Biochemist: A methionine begins the target chain, on a loop beside a helical surface rich in acidic side chains. The target is a three-helix bundle dimerization domain-containing protein from an unclassified Rathayibacter, possibly just one domain of it, and the binder is an antibody Fv.

Target: MPDDVNLDQIVSEVSARLRTRFPDRPAAEVESAVQAELDALAGRPVQDYLSVLTERAAKSRLKKSHPDA

Starting design: VH: EVKLLESGGGLVQPGGSLKLSCAASGFLFHLHDMNWVRQAPGKGLEWIGEIKGDGSTINYTPSLKDKFIISRDNAKNTLYLQMIKVRSEDTALYYCVRSRGGLKIFLSWGQGTLVTVSA VL: QAVVTQESALTTSPGETVTLTCRSSTGAVTTSHYANWVQEKPDHLFTGLIGGTSNRIPGVPARFSGSLIGDKAALTITGAQTEDEAIYFCALYYNNYWVFGGGTKLTVL

The two are predicted to dock like this:
């Protein structure tokens, strides 16, 4: 698995970018989505482009889930 | 450098209570599930429970439910274990363990803090 | 409640391949049990090795690998070294709680 400190950095950076795109979502919800998608990818054999793939997957997840009613 | 440092262990009488702490540094604490694991003298490991990174969910070994309360303070990077009405069988080293919940991997272990329950 | 069983002790020699196993009382161990392997050295020094069946934790030597073999989780040490003499615990996940095995004492002579 990738270096755990690098994974935390990816979560922080991707979350910061996605918070500007989803300003109506709680910051913790955006961060949880990013972490979930990163962890799913980090457990796979291919590790290239983790930040870009995580951002794409997390963005898709947040679009599919509507803001809390 | 990841560091986990348990404290608060010591001698306690049966029926007493004790609150253990684990100071964490070197990682983004709120992103990690945290666990308590214990080892009685001459025995193996027993998982006590976990608390999710955001504090939303706390799970315990079923047989240990009601003996312990796990909590965390993400502003202080600290994990806690409240021990309730301790018995002699609770004598053990208590370890703070960091996990990455989405991967279910126990990444880092603290050095442990010794709790001795003696009349 | 589930019981996780490991060999009590195994002996190997430097350079040999040794496999430790981890069995569940509930049936076959699967990837949904997320097997973890942890090394204990004196005095009570615990180091994570493997989690999620086969994911090697950063910094762990490549000679350690995790897998499923038959109905059990397995830790394989390919080319054991004298410093690998230790107690090895496995842990299995049962939906919302973990159970550790009793530990395997590995002797390297």

How do they meet?

Structural biologist: Nothing here comes from an assay; every structure and effect on binding is predicted. Numbering runs sequentially along each chain, and binder residues carry VH or VL.

In CDR-H3, VH R100 forms salt bridges with target D4, D8 and D39, and VH R98 also pairs with D4. CDR-H1 lies along target D8, V11, E31 and Q35. That methionine, target M1, rests against VH I105, VH L107 and CDR-L2.

Biochemist: Would the Fv bind better or worse after VL P58S?

Structural biologist: Better, by prediction, so the mutation is carried forward. This CDR-L2 proline touches target M1 and D3, while serine keeps only D3. Elsewhere, VH L107 loses target M1, and VH H32 gains a hydrogen bond to target D4 and packing against D8. Removing the rigid proline may let the Fv settle differently against those acids.

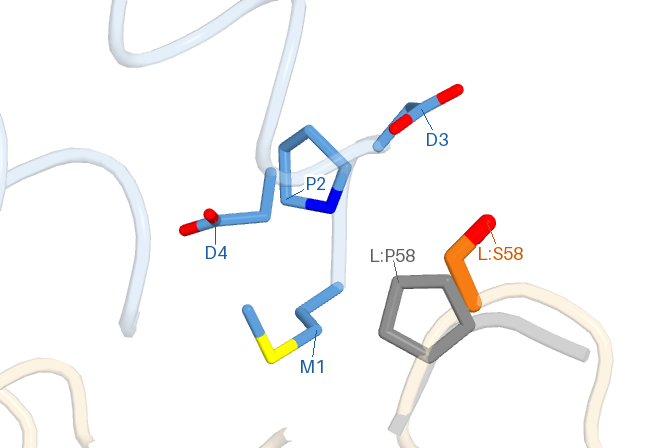
VL P58S beside target M1, P2, D3 and D4, with the old side chain gray, the new one orange and target residues blue. Only one of the repeated predictions is pictured each time, with dashes for its possible hydrogen bonds; the description keeps to bonds found in a majority of the models.

Biochemist: With VH H32N, would you call the candidate a stronger or weaker binder?

Structural biologist: Weaker than the best design so far, in the model. The CDR-H1 histidine hydrogen-bonds to target D4 and D8, and with asparagine no reliable binding arrangement emerges. Asparagine can donate hydrogen bonds too, but may lack the ring's reach and packing surface.

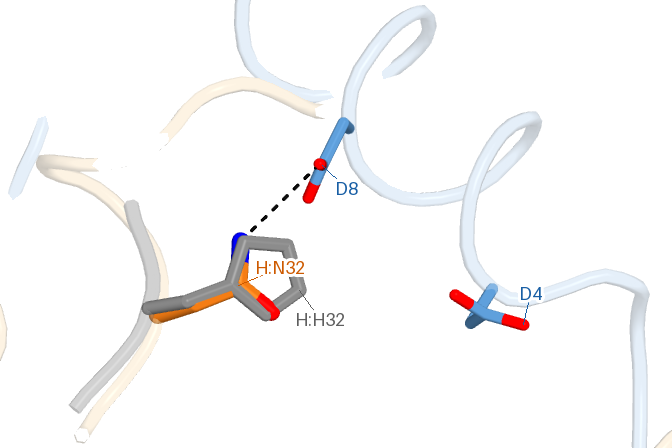
VH H32N with target D4 and D8.

Biochemist: What do VH F27K and VH R100H do to binding?

Structural biologist: They are predicted to weaken it greatly. VH F27 only grazes target D8, whereas VH R100 bridges the aspartates and lies against target L7. The candidate's placement is uncertain. A shorter, mostly neutral histidine probably serves those acids poorly, though either mutation could contribute.

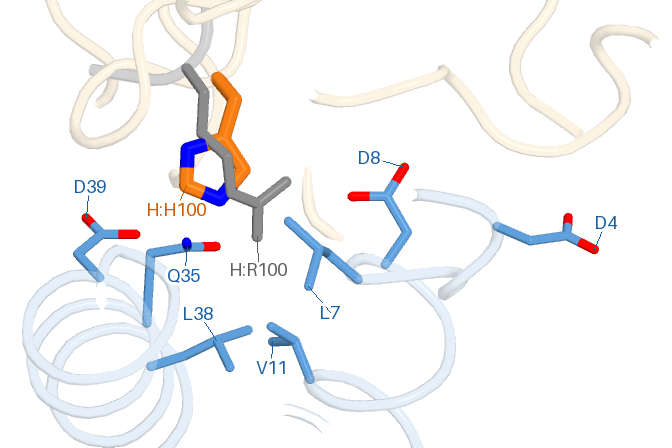
VH R100H with target D4, L7, D8 and D39.

Biochemist: Do VH R100L and VH L103F impair binding?

Structural biologist: Yes, computed binding is severely impaired, and the new contacts cannot be trusted. Leucine cannot replace the arginine's salt bridges, and phenylalanine adds bulk where VH L103 meets target D39. Lost charge is a plausible cause, but the effects are not separated.

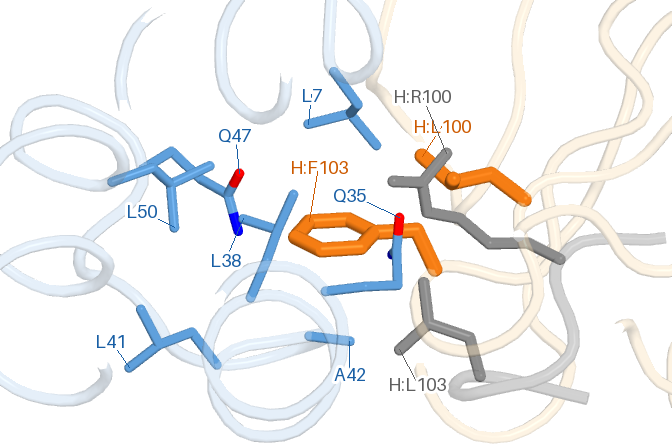
VH R100L and VH L103F with target L7, Q35, L38 and A42.

Biochemist: Is binding better or worse after VH L103E alone?

Structural biologist: Far worse, the model suggests, with no convincing complex. The leucine lies against target D39, so glutamate would bring one negative charge up to another. Repulsion is the likely explanation.

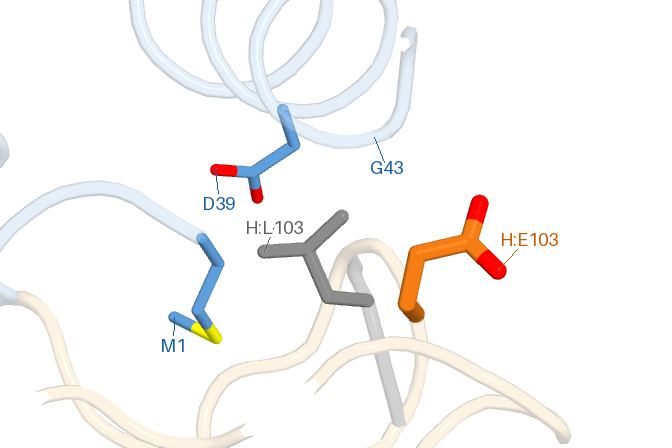
VH L103E, laid onto the earlier design's pose, with target M1, D39 and G43.

Biochemist: Would VH G102L with VH L107E make a stronger or weaker binder?

Structural biologist: A weaker one is expected. In CDR-H3, VH G102 hardly reaches target D39, while VH L107 rests on target D4. The new geometry is unclear. Glutamate beside that aspartate looks unfavorable, though the added leucine may also matter.

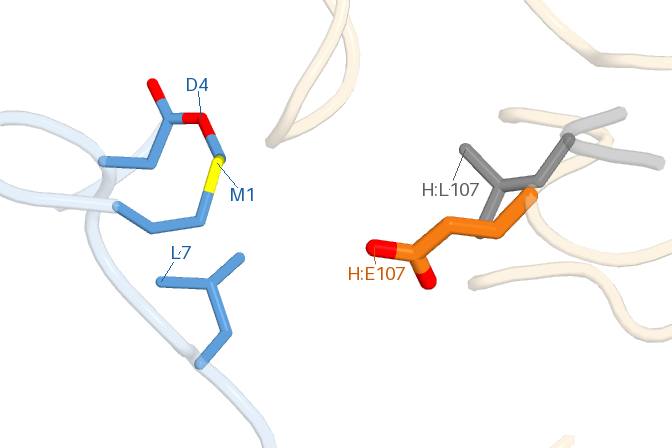
VH L107E with target M1, D4 and L7.

Biochemist: What happens with VH R100W and VL I57M?

Structural biologist: Predicted binding weakens, and the Fv has no dependable placement. VL I57 only brushes target M1, so I suspect the arginine's loss more. Tryptophan is large, but brings no positive charge to the target's aspartates.

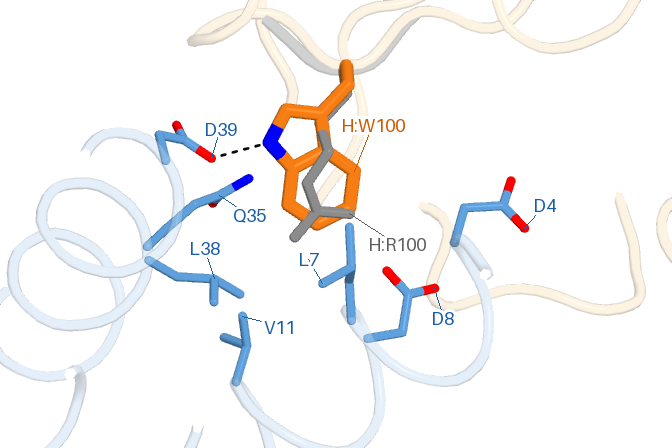
VH R100W with target D4, L7, D8 and D39.

Biochemist: Do VH L31D and VH H32I hurt binding?

Structural biologist: Yes, badly, according to the prediction. VH L31 nestles among target D8, V11, E31 and Q35, where aspartate would trade a nonpolar surface for a charge between acids. Isoleucine cannot make the side-chain hydrogen bonds of VH H32. Either could explain why no credible arrangement appears.

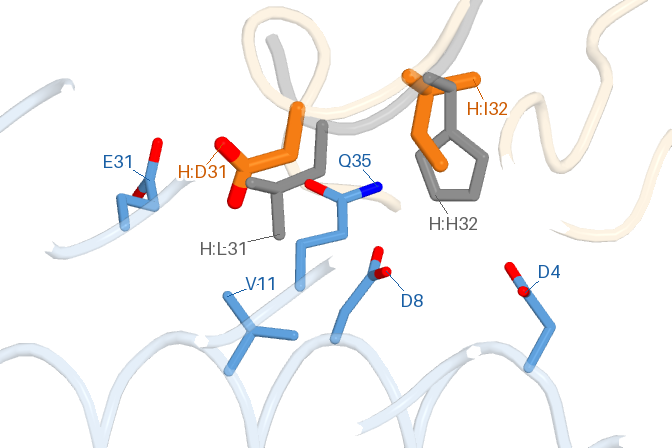
VH L31D and VH H32I, laid onto the earlier design's pose, with target D4, D8, V11, E31 and Q35.

Biochemist: Would the Fv bind better or worse after VH L103M?

Structural biologist: Neither; predicted binding is similar. The flexible methionine keeps target D39 and also reaches M1 and A42, while VH L107 regains target M1. The extra contact brings no clear benefit, so leucine stays.

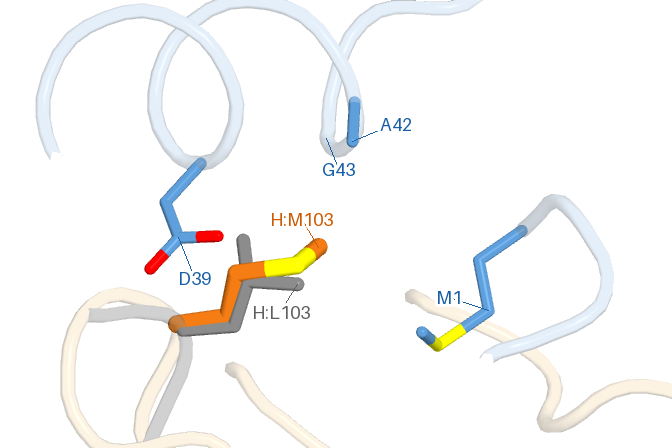
VH L103M with target M1, D39, A42 and G43.

Biochemist: If VH L28I and VH R98K were made, would the result be stronger or weaker?

Structural biologist: Much stronger in the model, and this becomes the best design so far. VH I28 keeps the leucine's packing and backbone hydrogen bond with target D8, and VH K98 keeps the salt bridge to target D4. These unchanged contacts do not explain the gain, and neither mutation can take sole credit.

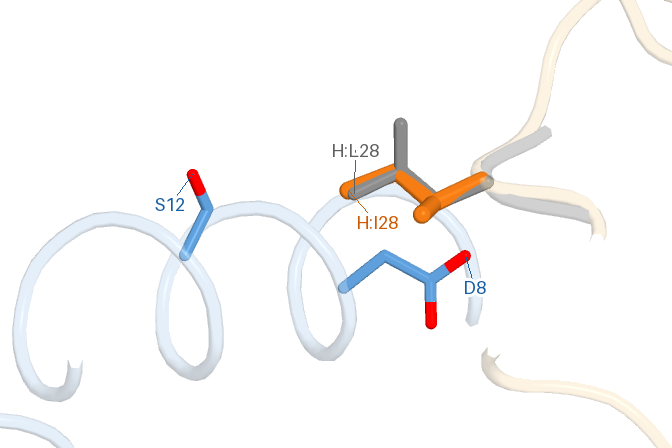
VH L28I with target D8 and S12.

Biochemist: What do VH G102L, VH L103M and VL N55L do together?

Structural biologist: They sharply weaken predicted binding, leaving the complex poorly defined. The VH mutations alter adjacent residues near target D39, while VL N55 sits at the edge of contact with target G43. Methionine was tolerated alone in the earlier design, so the combination may be at fault.

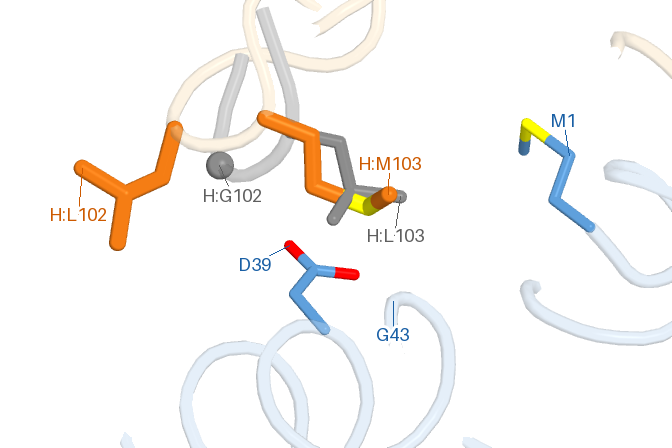
VH L103M and VH G102L, laid onto the earlier design's pose, with target M1, D39 and G43.

Biochemist: Do just VH G102L and VL N55L impair binding?

Structural biologist: No, modelled binding is about unchanged, and the pair is not adopted. VH L102 now lies against target Q35, A36 and D39, and VL L55 against target G43. Both leucines apparently fit, which suggests that adding VH L103M to them is what the interface cannot accommodate.

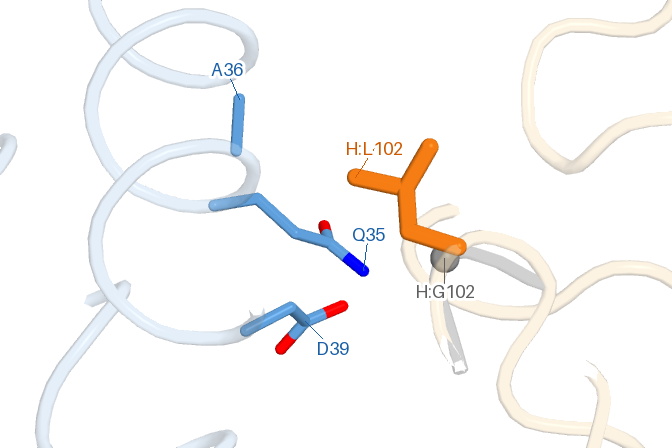
VH G102L with target Q35, A36 and D39.

Biochemist: Better or worse after VH L107R?

Structural biologist: Far worse, by prediction. Arginine keeps the packing against target D4, adds a salt bridge to it and hydrogen-bonds to the backbone of target P2. VH L103 also gains target M1 and A42. However, VH H32 trades its hydrogen bond to target D4 for simple packing and stops packing against D8, and VL R56 loses its backbone hydrogen bond with target M1. The new salt bridge seems to cost more in neighboring interactions than it earns.

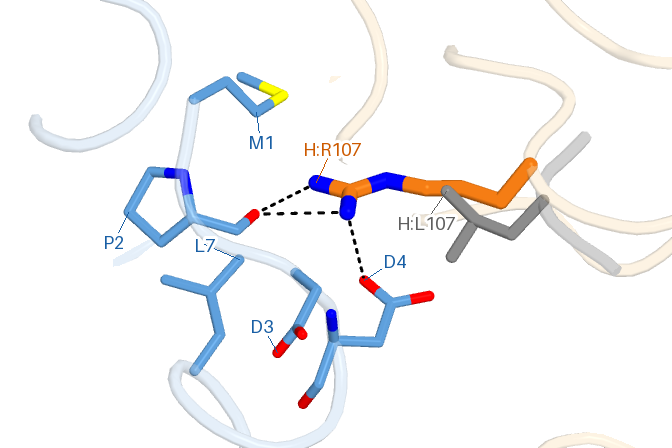
VH L107R with target M1, P2, D3, D4 and L7.

Biochemist: Would you call a candidate with VH G26D, VH R100K and VL I57M stronger or weaker?

Structural biologist: Much weaker, as computed, with no trustworthy structure. VH G26 and VL I57 only skim target V5 and M1, respectively. Lysine retains the positive charge but lacks arginine's broad guanidinium group, which can engage several acids at once. That may matter, as may the aspartate added near an acidic target.

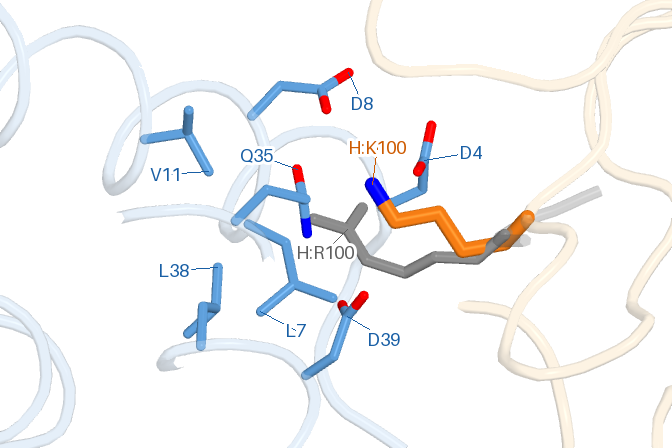
VH R100K with target D4, L7, D8 and D39.

Biochemist: What does pairing VH G102L with VH L103M do?

Structural biologist: It greatly weakens expected binding, and again the Fv cannot be placed reliably. So the penalty does not need VL N55L. Each VH mutation is tolerated in a candidate lacking the other; together they may crowd or distort the loop beside target D39.

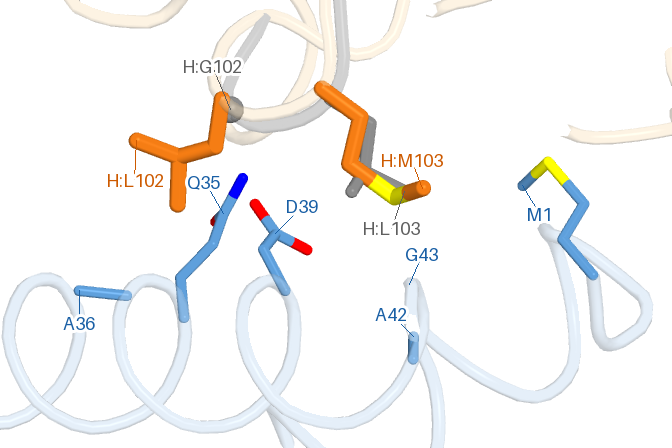
VH L103M and VH G102L, laid onto the earlier design's pose, with target Q35, A36, D39 and A42.

Biochemist: Do VH F27Y, VH I105V and VL N55L impair binding?

Structural biologist: No, they improve predicted binding, and all are carried forward. VH Y27 still only grazes target D8, the smaller VH V105 still meets target M1, and VL L55 makes fuller contact with target G43. VH I28 loses its backbone hydrogen bond to target D8. Leucine may usefully cover the exposed surface at that glycine, but it brought no gain alongside VH G102L, so the source of the improvement is unresolved.

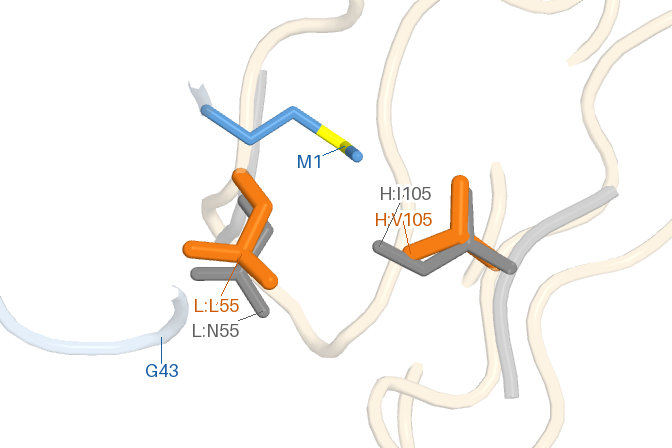
VH I105V and VL N55L with target M1 and G43.

Biochemist: Would binding be better or worse after VH R100N?

Structural biologist: Far worse in the prediction, with no well-defined complex. Here the arginine is changed alone, so the loss belongs to this position. Short, neutral asparagine presumably cannot span target D4, D8 and D39 or offset their charge.

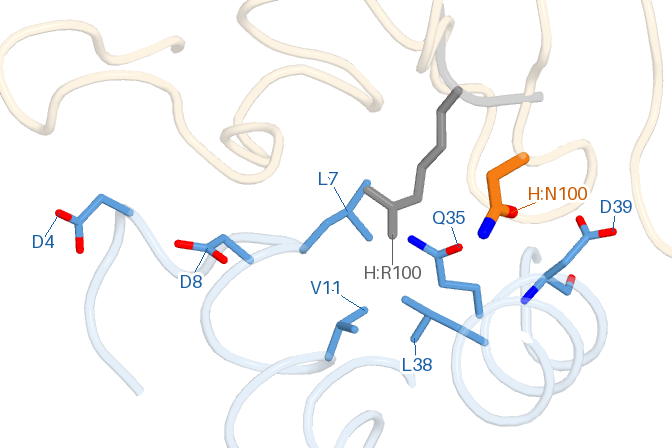
VH R100N with target D4, L7, D8 and D39.

Biochemist: Stronger or weaker with VH H30Y and VH V105I?

Structural biologist: Much weaker, the model says. Tyrosine keeps the histidine's hydrogen bond and packing with target E31, and the restored isoleucine touches target M1 as valine does. The contacts do not account for the drop, and neither mutation is isolated.

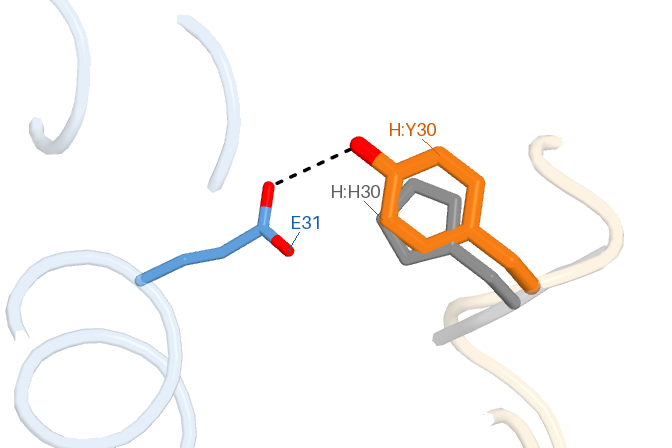
VH H30Y with target E31.

Biochemist: Which design comes out best overall?

Structural biologist: The one carrying VH F27Y, L28I, R98K and I105V with VL N55L and P58S. It is predicted to bind far better than the start, with moderate confidence in its interface.

Final design: VH: EVKLLESGGGLVQPGGSLKLSCAASGYIFHLHDMNWVRQAPGKGLEWIGEIKGDGSTINYTPSLKDKFIISRDNAKNTLYLQMIKVRSEDTALYYCVKSRGGLKVFLSWGQGTLVTVSA VL: QAVVTQESALTTSPGETVTLTCRSSTGAVTTSHYANWVQEKPDHLFTGLIGGTSLRISGVPARFSGSLIGDKAALTITGAQTEDEAIYFCALYYNNYWVFGGGTKLTVL

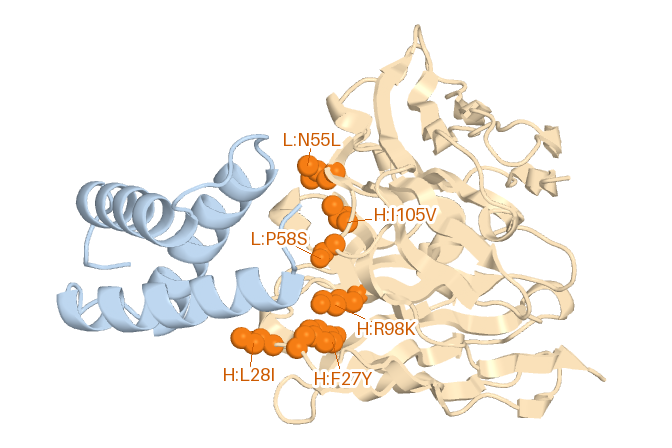
The whole final complex, with the target pale blue, the binder pale orange and side chains that differ from the start as orange spheres.

Biochemist: So what does this target want from a binder?

Structural biologist: The predictions favor well-placed positive charges and hydrogen-bond donors facing its acids. VH R100 spans target D4, D8 and D39, and every candidate replacing it fares worse. VH K98 pairs with target D4, VH H32 hydrogen-bonds to D4 and D8, and VH H30 to E31.

Around these, they favor moderately sized nonpolar side chains: VH I28 and L31 along the target helices, VH L103, V105 and L107 around target M1, and VL L55 over target G43. Several of these are supported only in combination. Serine is preferred to proline at VL 58, near where the backbone of VL R56 holds target M1.

They argue against placing acids next to the target's acids, most clearly at VH 103, against asparagine at VH 32, and against combining VH L102 with VH M103. Extra positive charge is not automatically helpful either: arginine at VH 107 gains a salt bridge, yet disturbs its neighbors and is predicted to bind far worse.